Q: What is the target?

A: A bacterial DUF5615 domain-containing protein, possibly just one domain of it. The site combines arginine-bearing helices, a short strand and nearby loops.

Q: The target sequence is MFNHKIPALYLNENIPIRLVHILSLDGIEAVHTVEAGNRGVTDQFQLEYAVDRGCILVTHNRRDFRQLHAEWMQEGRSHYGILVMSHDEPENLAERIRRFFKDIYPTLTPPFCESPPA

The starting antibody Fv is VH: QVQLVQSGAEVKETGESLNISCKVSGNNATGSIISWVRQMPGNGLEWMGRIFISILDTNYRPSFQGHVTISADKSTSTAYLQWRSLKASDTAMYYCARGGFDPNFYALSPSDLDIWGQGTMVTVSS VL: EIVMTQSPLTLPVTPGAPASISCRSSQSRLDEDDSPDPDWYLQKPGQSPQLLIYLTKFRDSGVPDRFSGSGSGTDFTLKISRVEAEDVGVYYCMQDHEYYDFGQGTRLEIK

In silico complex, binder last:
Amino acid sequence: MFNHKIPALYLNENIPIRLVHILSLDGIEAVHTVEAGNRGVTDQFQLEYAVDRGCILVTHNRRDFRQLHAEWMQEGRSHYGILVMSHDEPENLAERIRRFFKDIYPTLTPPFCESPPA
Amino acid sequence: QVQLVQSGAEVKETGESLNISCKVSGNNATGSIISWVRQMPGNGLEWMGRIFISILDTNYRPSFQGHVTISADKSTSTAYLQWRSLKASDTAMYYCARGGFDPNFYALSPSDLDIWGQGTMVTVSS
Amino acid sequence: EIVMTQSPLTLPVTPGAPASISCRSSQSRLDEDDSPDPDWYLQKPGQSPQLLIYLTKFRDSGVPDRFSGSGSGTDFTLKISRVEAEDVGVYYCMQDHEYYDFGQGTRLEIK
Repeated sequence: MFNHKIPALYLNENIPIRLVHILSLDGIEAVHTVEAGNRGVTDQFQLEYAVDRGCILVTHNRRDFRQLHAEWMQEGRSHYGILVMSHDEPENLAERIRRFFKDIYPTLTPPFCESPPA
Repeated sequence: QVQLVQSGAEVKETGESLNISCKVSGNNATGSIISWVRQMPGNGLEWMGRIFISILDTNYRPSFQGHVTISADKSTSTAYLQWRSLKASDTAMYYCARGGFDPNFYALSPSDLDIWGQGTMVTVSS
Repeated sequence: EIVMTQSPLTLPVTPGAPASISCRSSQSRLDEDDSPDPDWYLQKPGQSPQLLIYLTKFRDSGVPDRFSGSGSGTDFTLKISRVEAEDVGVYYCMQDHEYYDFGQGTRLEIK
């Protein structure tokens, strides 16, 4: 359980779909690319989809999404965040996400980390 | 905005201990990942290791592990590089650099080194 | 650990002439989802290093457009379209993965 509101996650298609269920046990809302019907679309579309839903995008693909992020910043575009993780078992991914929201996310800039909506 | 200010030059003798510092100031200072980079006289850059200040998580290049200690003080957003017993071969310029923090891109591994400290010259005589 | 090999190690250039620096990675894949995509840094005489190019081709804020980066696979290049006096210094490529691995550096000199 977290002492502050946390955003929902949008899990890219290379993330294990079972992670959605595991995260729900921790009170973390997540939607997977497959569940959203977005299998096989471009990385650009995936990030736009996450923005439309107010979600942090979660992926294993550091190179492609770092490049996409850099392109958006040069174009003056914004998003709610991209969380890059190494491959692992879904249970370990969930533990790292819990630690991210417990230990790292609260230290970020005010729009992301200070308090839940009233 | 973000600045990295290092402690001053040091002149030491072999066998002495040393602690040099790198203070991070500016927005999101506590979210910084700070790397230490060594440059021996007349040589190139060598990454030694890093620390994620907010969670005190460290990572070392294996050749430096056990030879130096990287630490931080979260309350002052200051990273440290420490030796228990200096050797003459520790004579070098030491830089701190901020790695990979972007408020909208949350990597659990660091990336480019976009802000650098001014350097701390350490001279160790035998 | 990744070996980044730069060439040339010393590059004398006439002012206004183009310059090209090569960087080669010892590996074409870093893991199953990652491949080389290096940064470029400049250390001017007596100064700290500064980031010029990241992710092979993106210029850091304030870097002049005469600097450009390119490459793929194991081979990467930094180009300066017209060298100016303030471009003198040592250029490093760097690949990050488990560690940060710098090339040995290329000293750009005005002749």

How should I read the results?

A: Every structure and binding outcome here is computed, not measured. Numbering is sequential along each chain. HC and LC mark the antibody's heavy and light chains; other residues are the target's. Each mutant is built on, and compared with, the best design so far.

Q: What does LC aspartate 34 to glutamate, in CDR-L1, do?

A: It is predicted to be damaging. LC Asp34 forms a salt bridge with Arg62, whereas glutamate finds no steady partner. The charge is unchanged, so the extra length probably misplaces it.

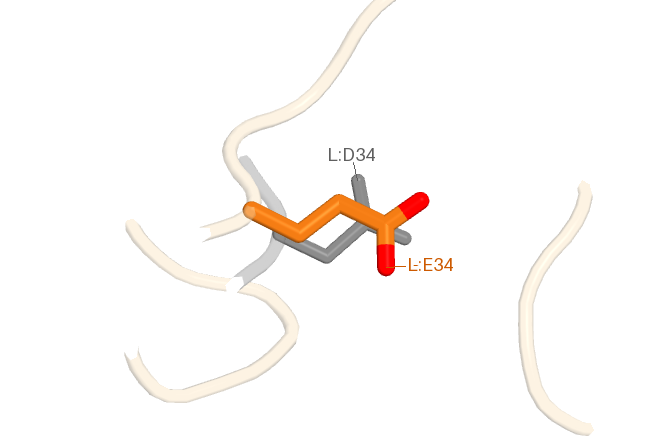
LC aspartate 34 to glutamate, with the old side chain gray and the new orange; target residues, blue in close-ups, are too distant to appear. Here and below, any dashes link polar atoms that lie close in one sampled model; the discussion ignores those that don't recur across predictions.

Q: And HC tyrosine 106 to phenylalanine, in CDR-H3?

A: This is predicted to be tolerated, with no gain. Both residues pack against Leu83, Phe100 and Leu108 and make backbone hydrogen bonds with Ile82 and Val84, so the hydroxyl seems dispensable. Tyrosine stays.

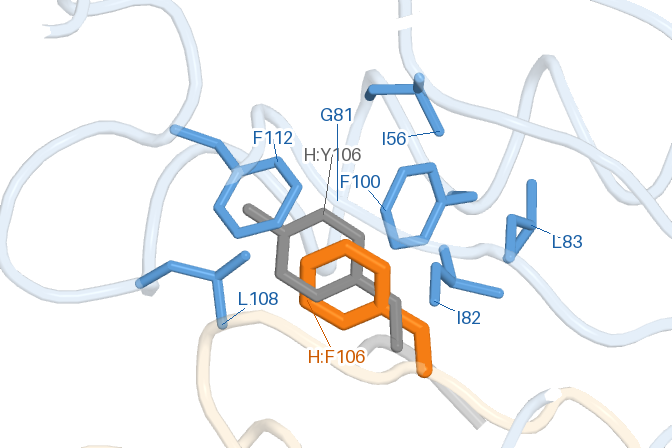
HC tyrosine 106 to phenylalanine, with Ile82, Leu83, Phe100, Leu108 and Phe112.

Q: Next door, HC phenylalanine 105 to leucine?

A: Leucine is predicted to be advantageous and is carried forward. The ring touches Phe65, Arg66, His69, Ile82 and Val84; leucine keeps only Ile82. LC Asp34 gains a hydrogen bond to the Arg63 backbone, but hydrogen bonds disappear elsewhere, so the contacts leave the improvement unexplained.

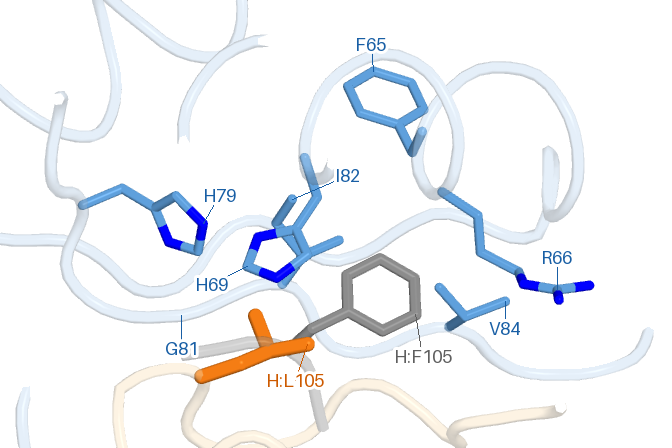
HC phenylalanine 105 to leucine, with Phe65, Arg66, His69, Ile82 and Val84.

Q: What about HC alanine 107 to glutamine, HC leucine 108 to valine and LC leucine 55 to arginine together?

A: The set is predicted to be neutral and is not kept. Both new CDR-H3 residues only graze the target. LC Arg55 hydrogen-bonds to the Arg66 backbone but brings like charges together. HC Tyr106 regains a backbone bond with Val84, while LC Asp34 loses its salt bridge. Gains and losses may cancel.

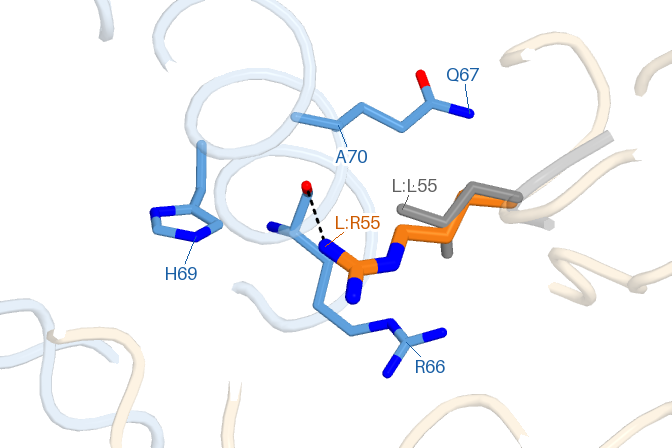
LC leucine 55 to arginine, with Arg66, Gln67, His69 and Ala70.

Q: LC aspartate 34 to tyrosine?

A: That is predicted to be severely damaging. No reliable binding arrangement emerges. Aspartate engages Arg62 and the Arg63 backbone; taken with the glutamate mutant, this suggests the spot needs a short acid.

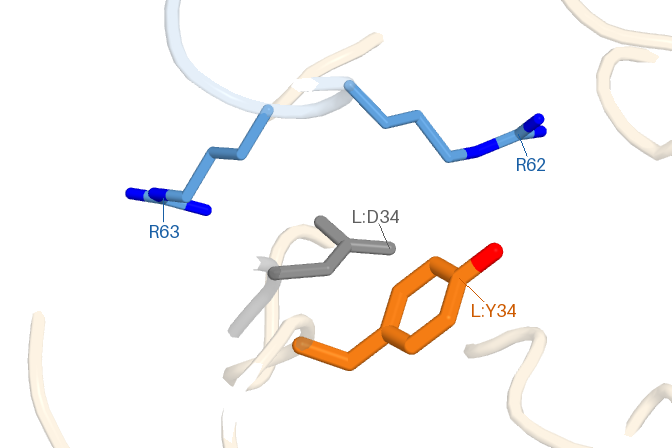
LC aspartate 34 to tyrosine, with Arg62 and Arg63.

Q: How does LC aspartate 37 to glutamate, also in CDR-L1, fare?

A: The edit is predicted to be damaging. The salt bridge with Arg63 survives, but the hydrogen bond to Gln67 goes, the antibody shifts, and neighboring loop residues lose contacts. The longer side chain apparently keeps its charge partner at the loop's expense.

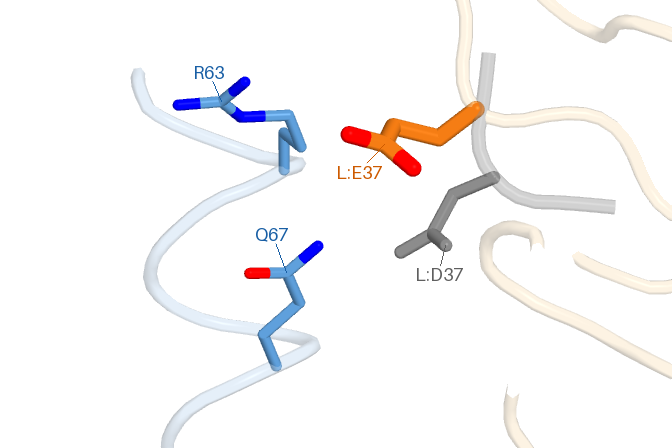
LC aspartate 37 to glutamate, with Arg63 and Gln67.

Q: And LC aspartate 37 to tyrosine?

A: It is predicted to be highly damaging, leaving the antibody's placement uncertain. A bulky, neutral ring cannot reproduce the salt bridge with Arg63 and probably fits poorly beside Gln67.

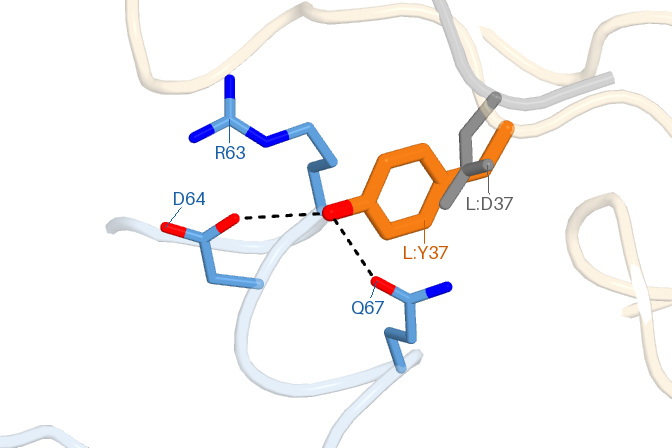
LC aspartate 37 to tyrosine, with Arg63, Asp64 and Gln67.

Q: Suppose we combine HC asparagine 28 to glutamate, LC arginine 59 to tyrosine and LC aspartate 96 to isoleucine?

A: Together they are predicted to be very damaging, and no dependable complex results. Beforehand, HC Asn28 only brushes Thr107 and LC Arg59 has no steady contact, while LC Asp96, in CDR-L3, pairs with Arg62 and Arg66. Losing that acid is the likeliest cause, though no mutant isolates it.

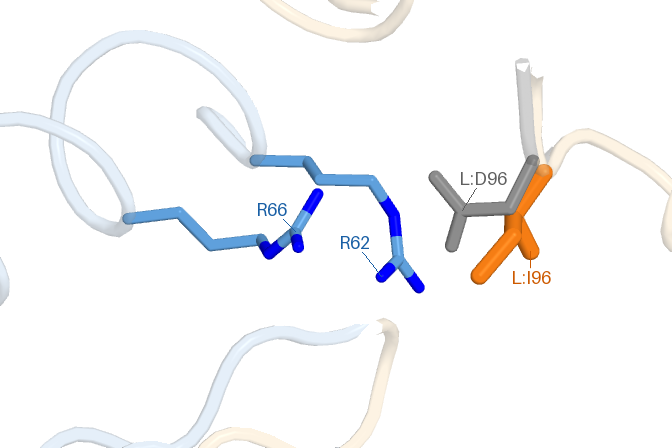
LC aspartate 96 to isoleucine, with Arg62 and Arg66.

Q: HC isoleucine 55 to glutamate, in CDR-H2?

A: This edit is predicted to be severely damaging. The isoleucine rests against Asp103; with glutamate, the antibody cannot be placed reliably. Putting an acid beside another acid plausibly causes repulsion.

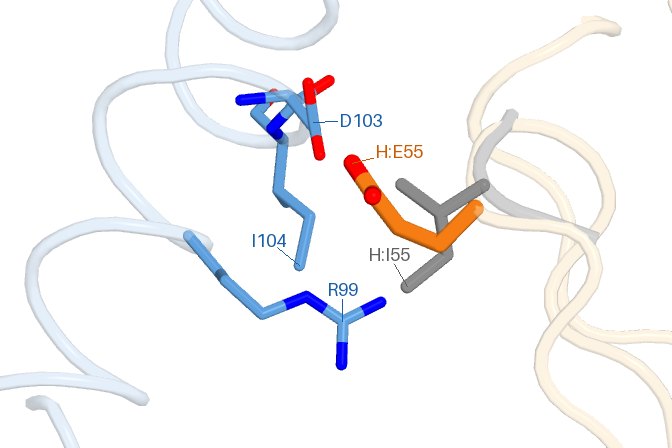
HC isoleucine 55 to glutamate, overlaid on the earlier complex, with Arg99, Asp103 and Ile104.

Q: What happens with HC aspartate 102 to glutamate, in CDR-H3?

A: It is predicted to be tolerated, without benefit, so aspartate stays. The hydrogen bond to His69 disappears, the antibody shifts, and LC Phe58 picks up Gln67. That bond appears nonessential.

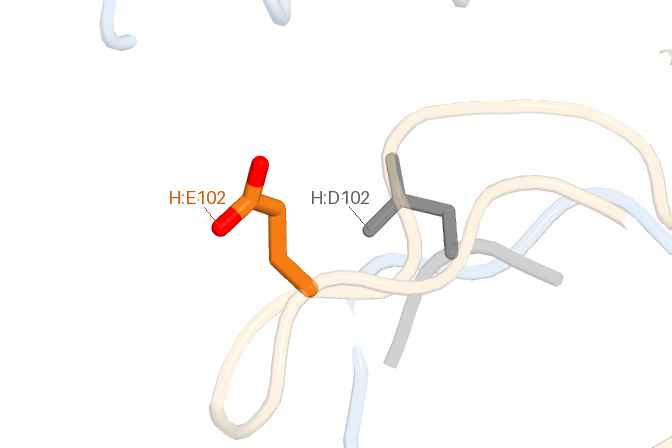
HC aspartate 102 to glutamate, with no target residue near enough to show.

Q: HC leucine 105 to tryptophan?

A: Tryptophan is predicted to be tolerated but no better, and leucine remains. Packing moves from Ile82 to His69. Since this larger ring matches leucine, size alone cannot explain leucine's advantage over phenylalanine.

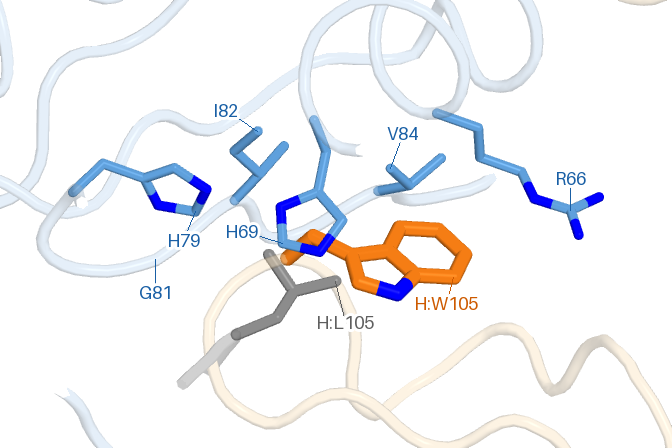
HC leucine 105 to tryptophan, with Arg66, His69, Ile82 and Val84.

Q: How about HC leucine 108 to glutamate, HC aspartate 112 to serine and LC glutamate 32 to threonine?

A: The combination is predicted to be advantageous and becomes the best design so far. Neither HC position makes steady contact in this mutant, and LC Thr32 merely grazes His87, where glutamate makes a hydrogen bond. LC Phe58 gains packing against Gln67. These contacts hardly explain the gain, and no single edit can be credited.

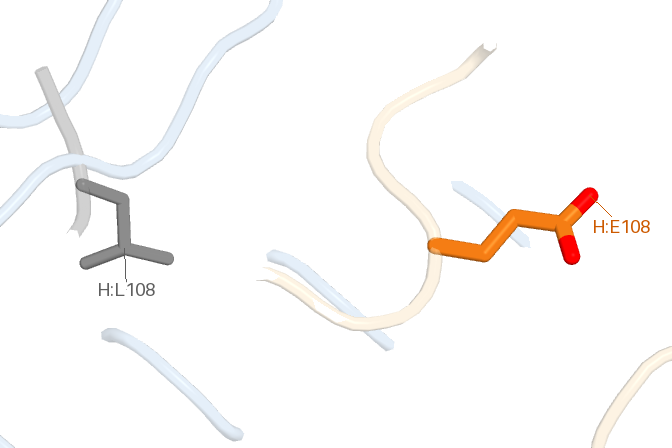
HC leucine 108 to glutamate, with no target residue within drawing range.

Q: On this new background, what does LC aspartate 37 to tyrosine do?

A: Again it is predicted to be highly damaging. Tyrosine hydrogen-bonds to Arg62 and lies against Arg63, but gives up the Arg63 salt bridge and the Gln67 bond. LC Asp33 and LC Asp34 also lose their bonds to Arg62, suggesting that the loop binds as a unit.

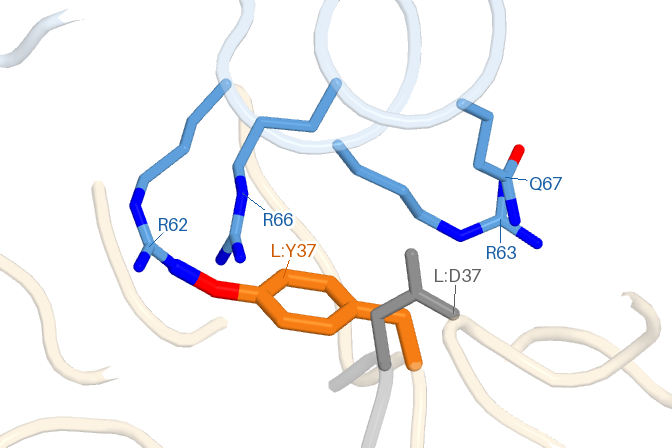
LC aspartate 37 to tyrosine, with Arg62, Arg63, Arg66 and Gln67.

Q: And HC tyrosine 106 to proline, LC proline 36 to glycine and LC lysine 57 to arginine?

A: This set is predicted to be very damaging. LC Arg57 gains a salt bridge with Glu71, but LC Gly36 lacks the earlier backbone bond to Arg63, and LC Asp33 loses its grip around Arg62. HC Pro106 only skims Phe112, though tyrosine has no steady contact in this comparison either. Moving prolines may disturb both loops; the blame cannot be apportioned.

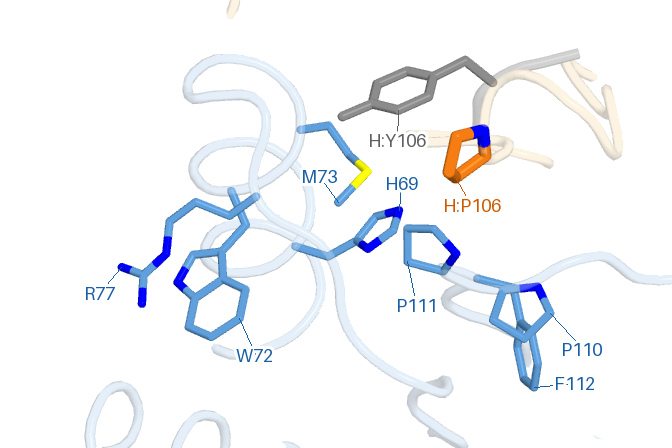
HC tyrosine 106 to proline, with His69, Trp72, Pro111 and Phe112.

Q: HC asparagine 28 to tyrosine, in CDR-H1?

A: It is predicted to be advantageous, and is kept. Asparagine has no steady partner, whereas tyrosine packs against Pro111, and aromatic rings often stack well on proline. HC Pro110 also gains a backbone hydrogen bond to Arg62.

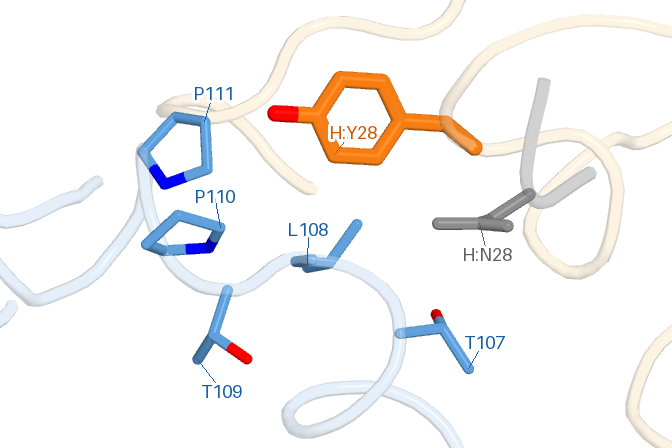
HC asparagine 28 to tyrosine, with Thr107, Thr109 and Pro111.

Q: What of HC serine 111 to aspartate, in CDR-H3?

A: Aspartate is predicted to be damaging. It forms a salt bridge with Arg66, which serine only brushes, so the contacts do not explain the loss. Perhaps it competes with LC Asp96 for that arginine.

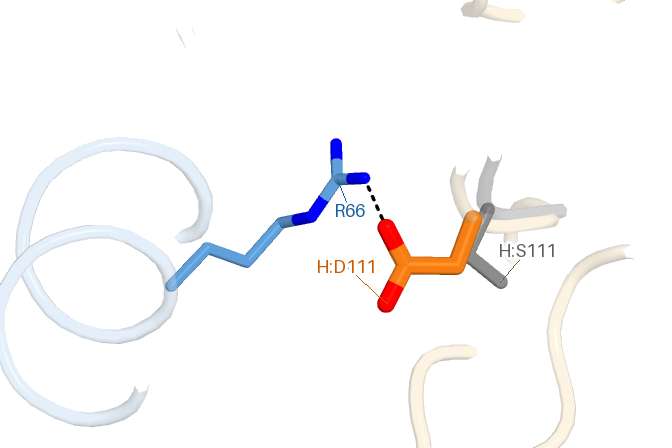
HC serine 111 to aspartate, with Arg66.

Q: HC asparagine 104 to phenylalanine, in the same loop?

A: The swap is predicted to be damaging. The backbone bond with Ile82 persists and the ring reaches Pro116 and Pro117, but LC Asp33 loses contact with His60 and Arg62. The new packing may pull the antibody away from those partners.

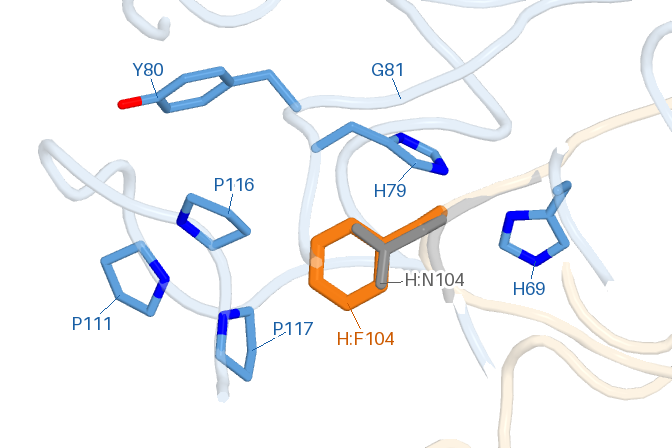
HC asparagine 104 to phenylalanine, with His79, Pro116 and Pro117.

Q: Which design is best overall?

A: The one combining HC Tyr28, HC Leu105, HC Glu108, HC Ser112 and LC Thr32. It is predicted to bind far better than the start, with a confidently modelled interface.

Its sequence is VH: QVQLVQSGAEVKETGESLNISCKVSGNYATGSIISWVRQMPGNGLEWMGRIFISILDTNYRPSFQGHVTISADKSTSTAYLQWRSLKASDTAMYYCARGGFDPNLYAESPSSLDIWGQGTMVTVSS VL: EIVMTQSPLTLPVTPGAPASISCRSSQSRLDTDDSPDPDWYLQKPGQSPQLLIYLTKFRDSGVPDRFSGSGSGTDFTLKISRVEAEDVGVYYCMQDHEYYDFGQGTRLEIK

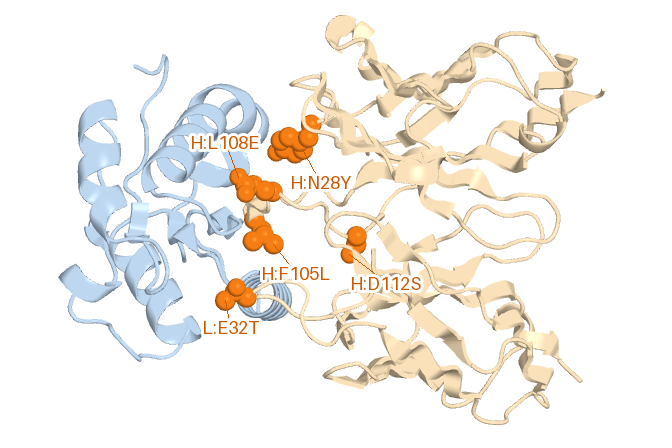
The final complex, target pale blue and antibody pale orange, with changed side chains as orange spheres.

Q: What does this target want from a binder?

A: The predictions favor short acids facing Arg62, Arg63 and Arg66: LC Asp34, LC Asp37 and LC Asp96, with LC Asp33 holding the Arg62 backbone.

They also favor CDR-H3 pairing its backbone with Ile82 and Val84, with leucine or tryptophan at HC 105 and an aromatic ring at HC 106 against Leu83 and Phe100. In the final model HC Glu108 forms a salt bridge with Arg96, although that contact is absent when the edit first appears. Around the edges, HC Tyr28, HC Ile55 and LC Phe58 supply uncharged packing.

Avoid lengthening or replacing LC Asp34 and LC Asp37, placing an acid at HC 55 or HC 111, and putting phenylalanine at HC 104. A new contact is no guarantee of better predicted binding, especially when it disturbs CDR-L1's hold on the arginines.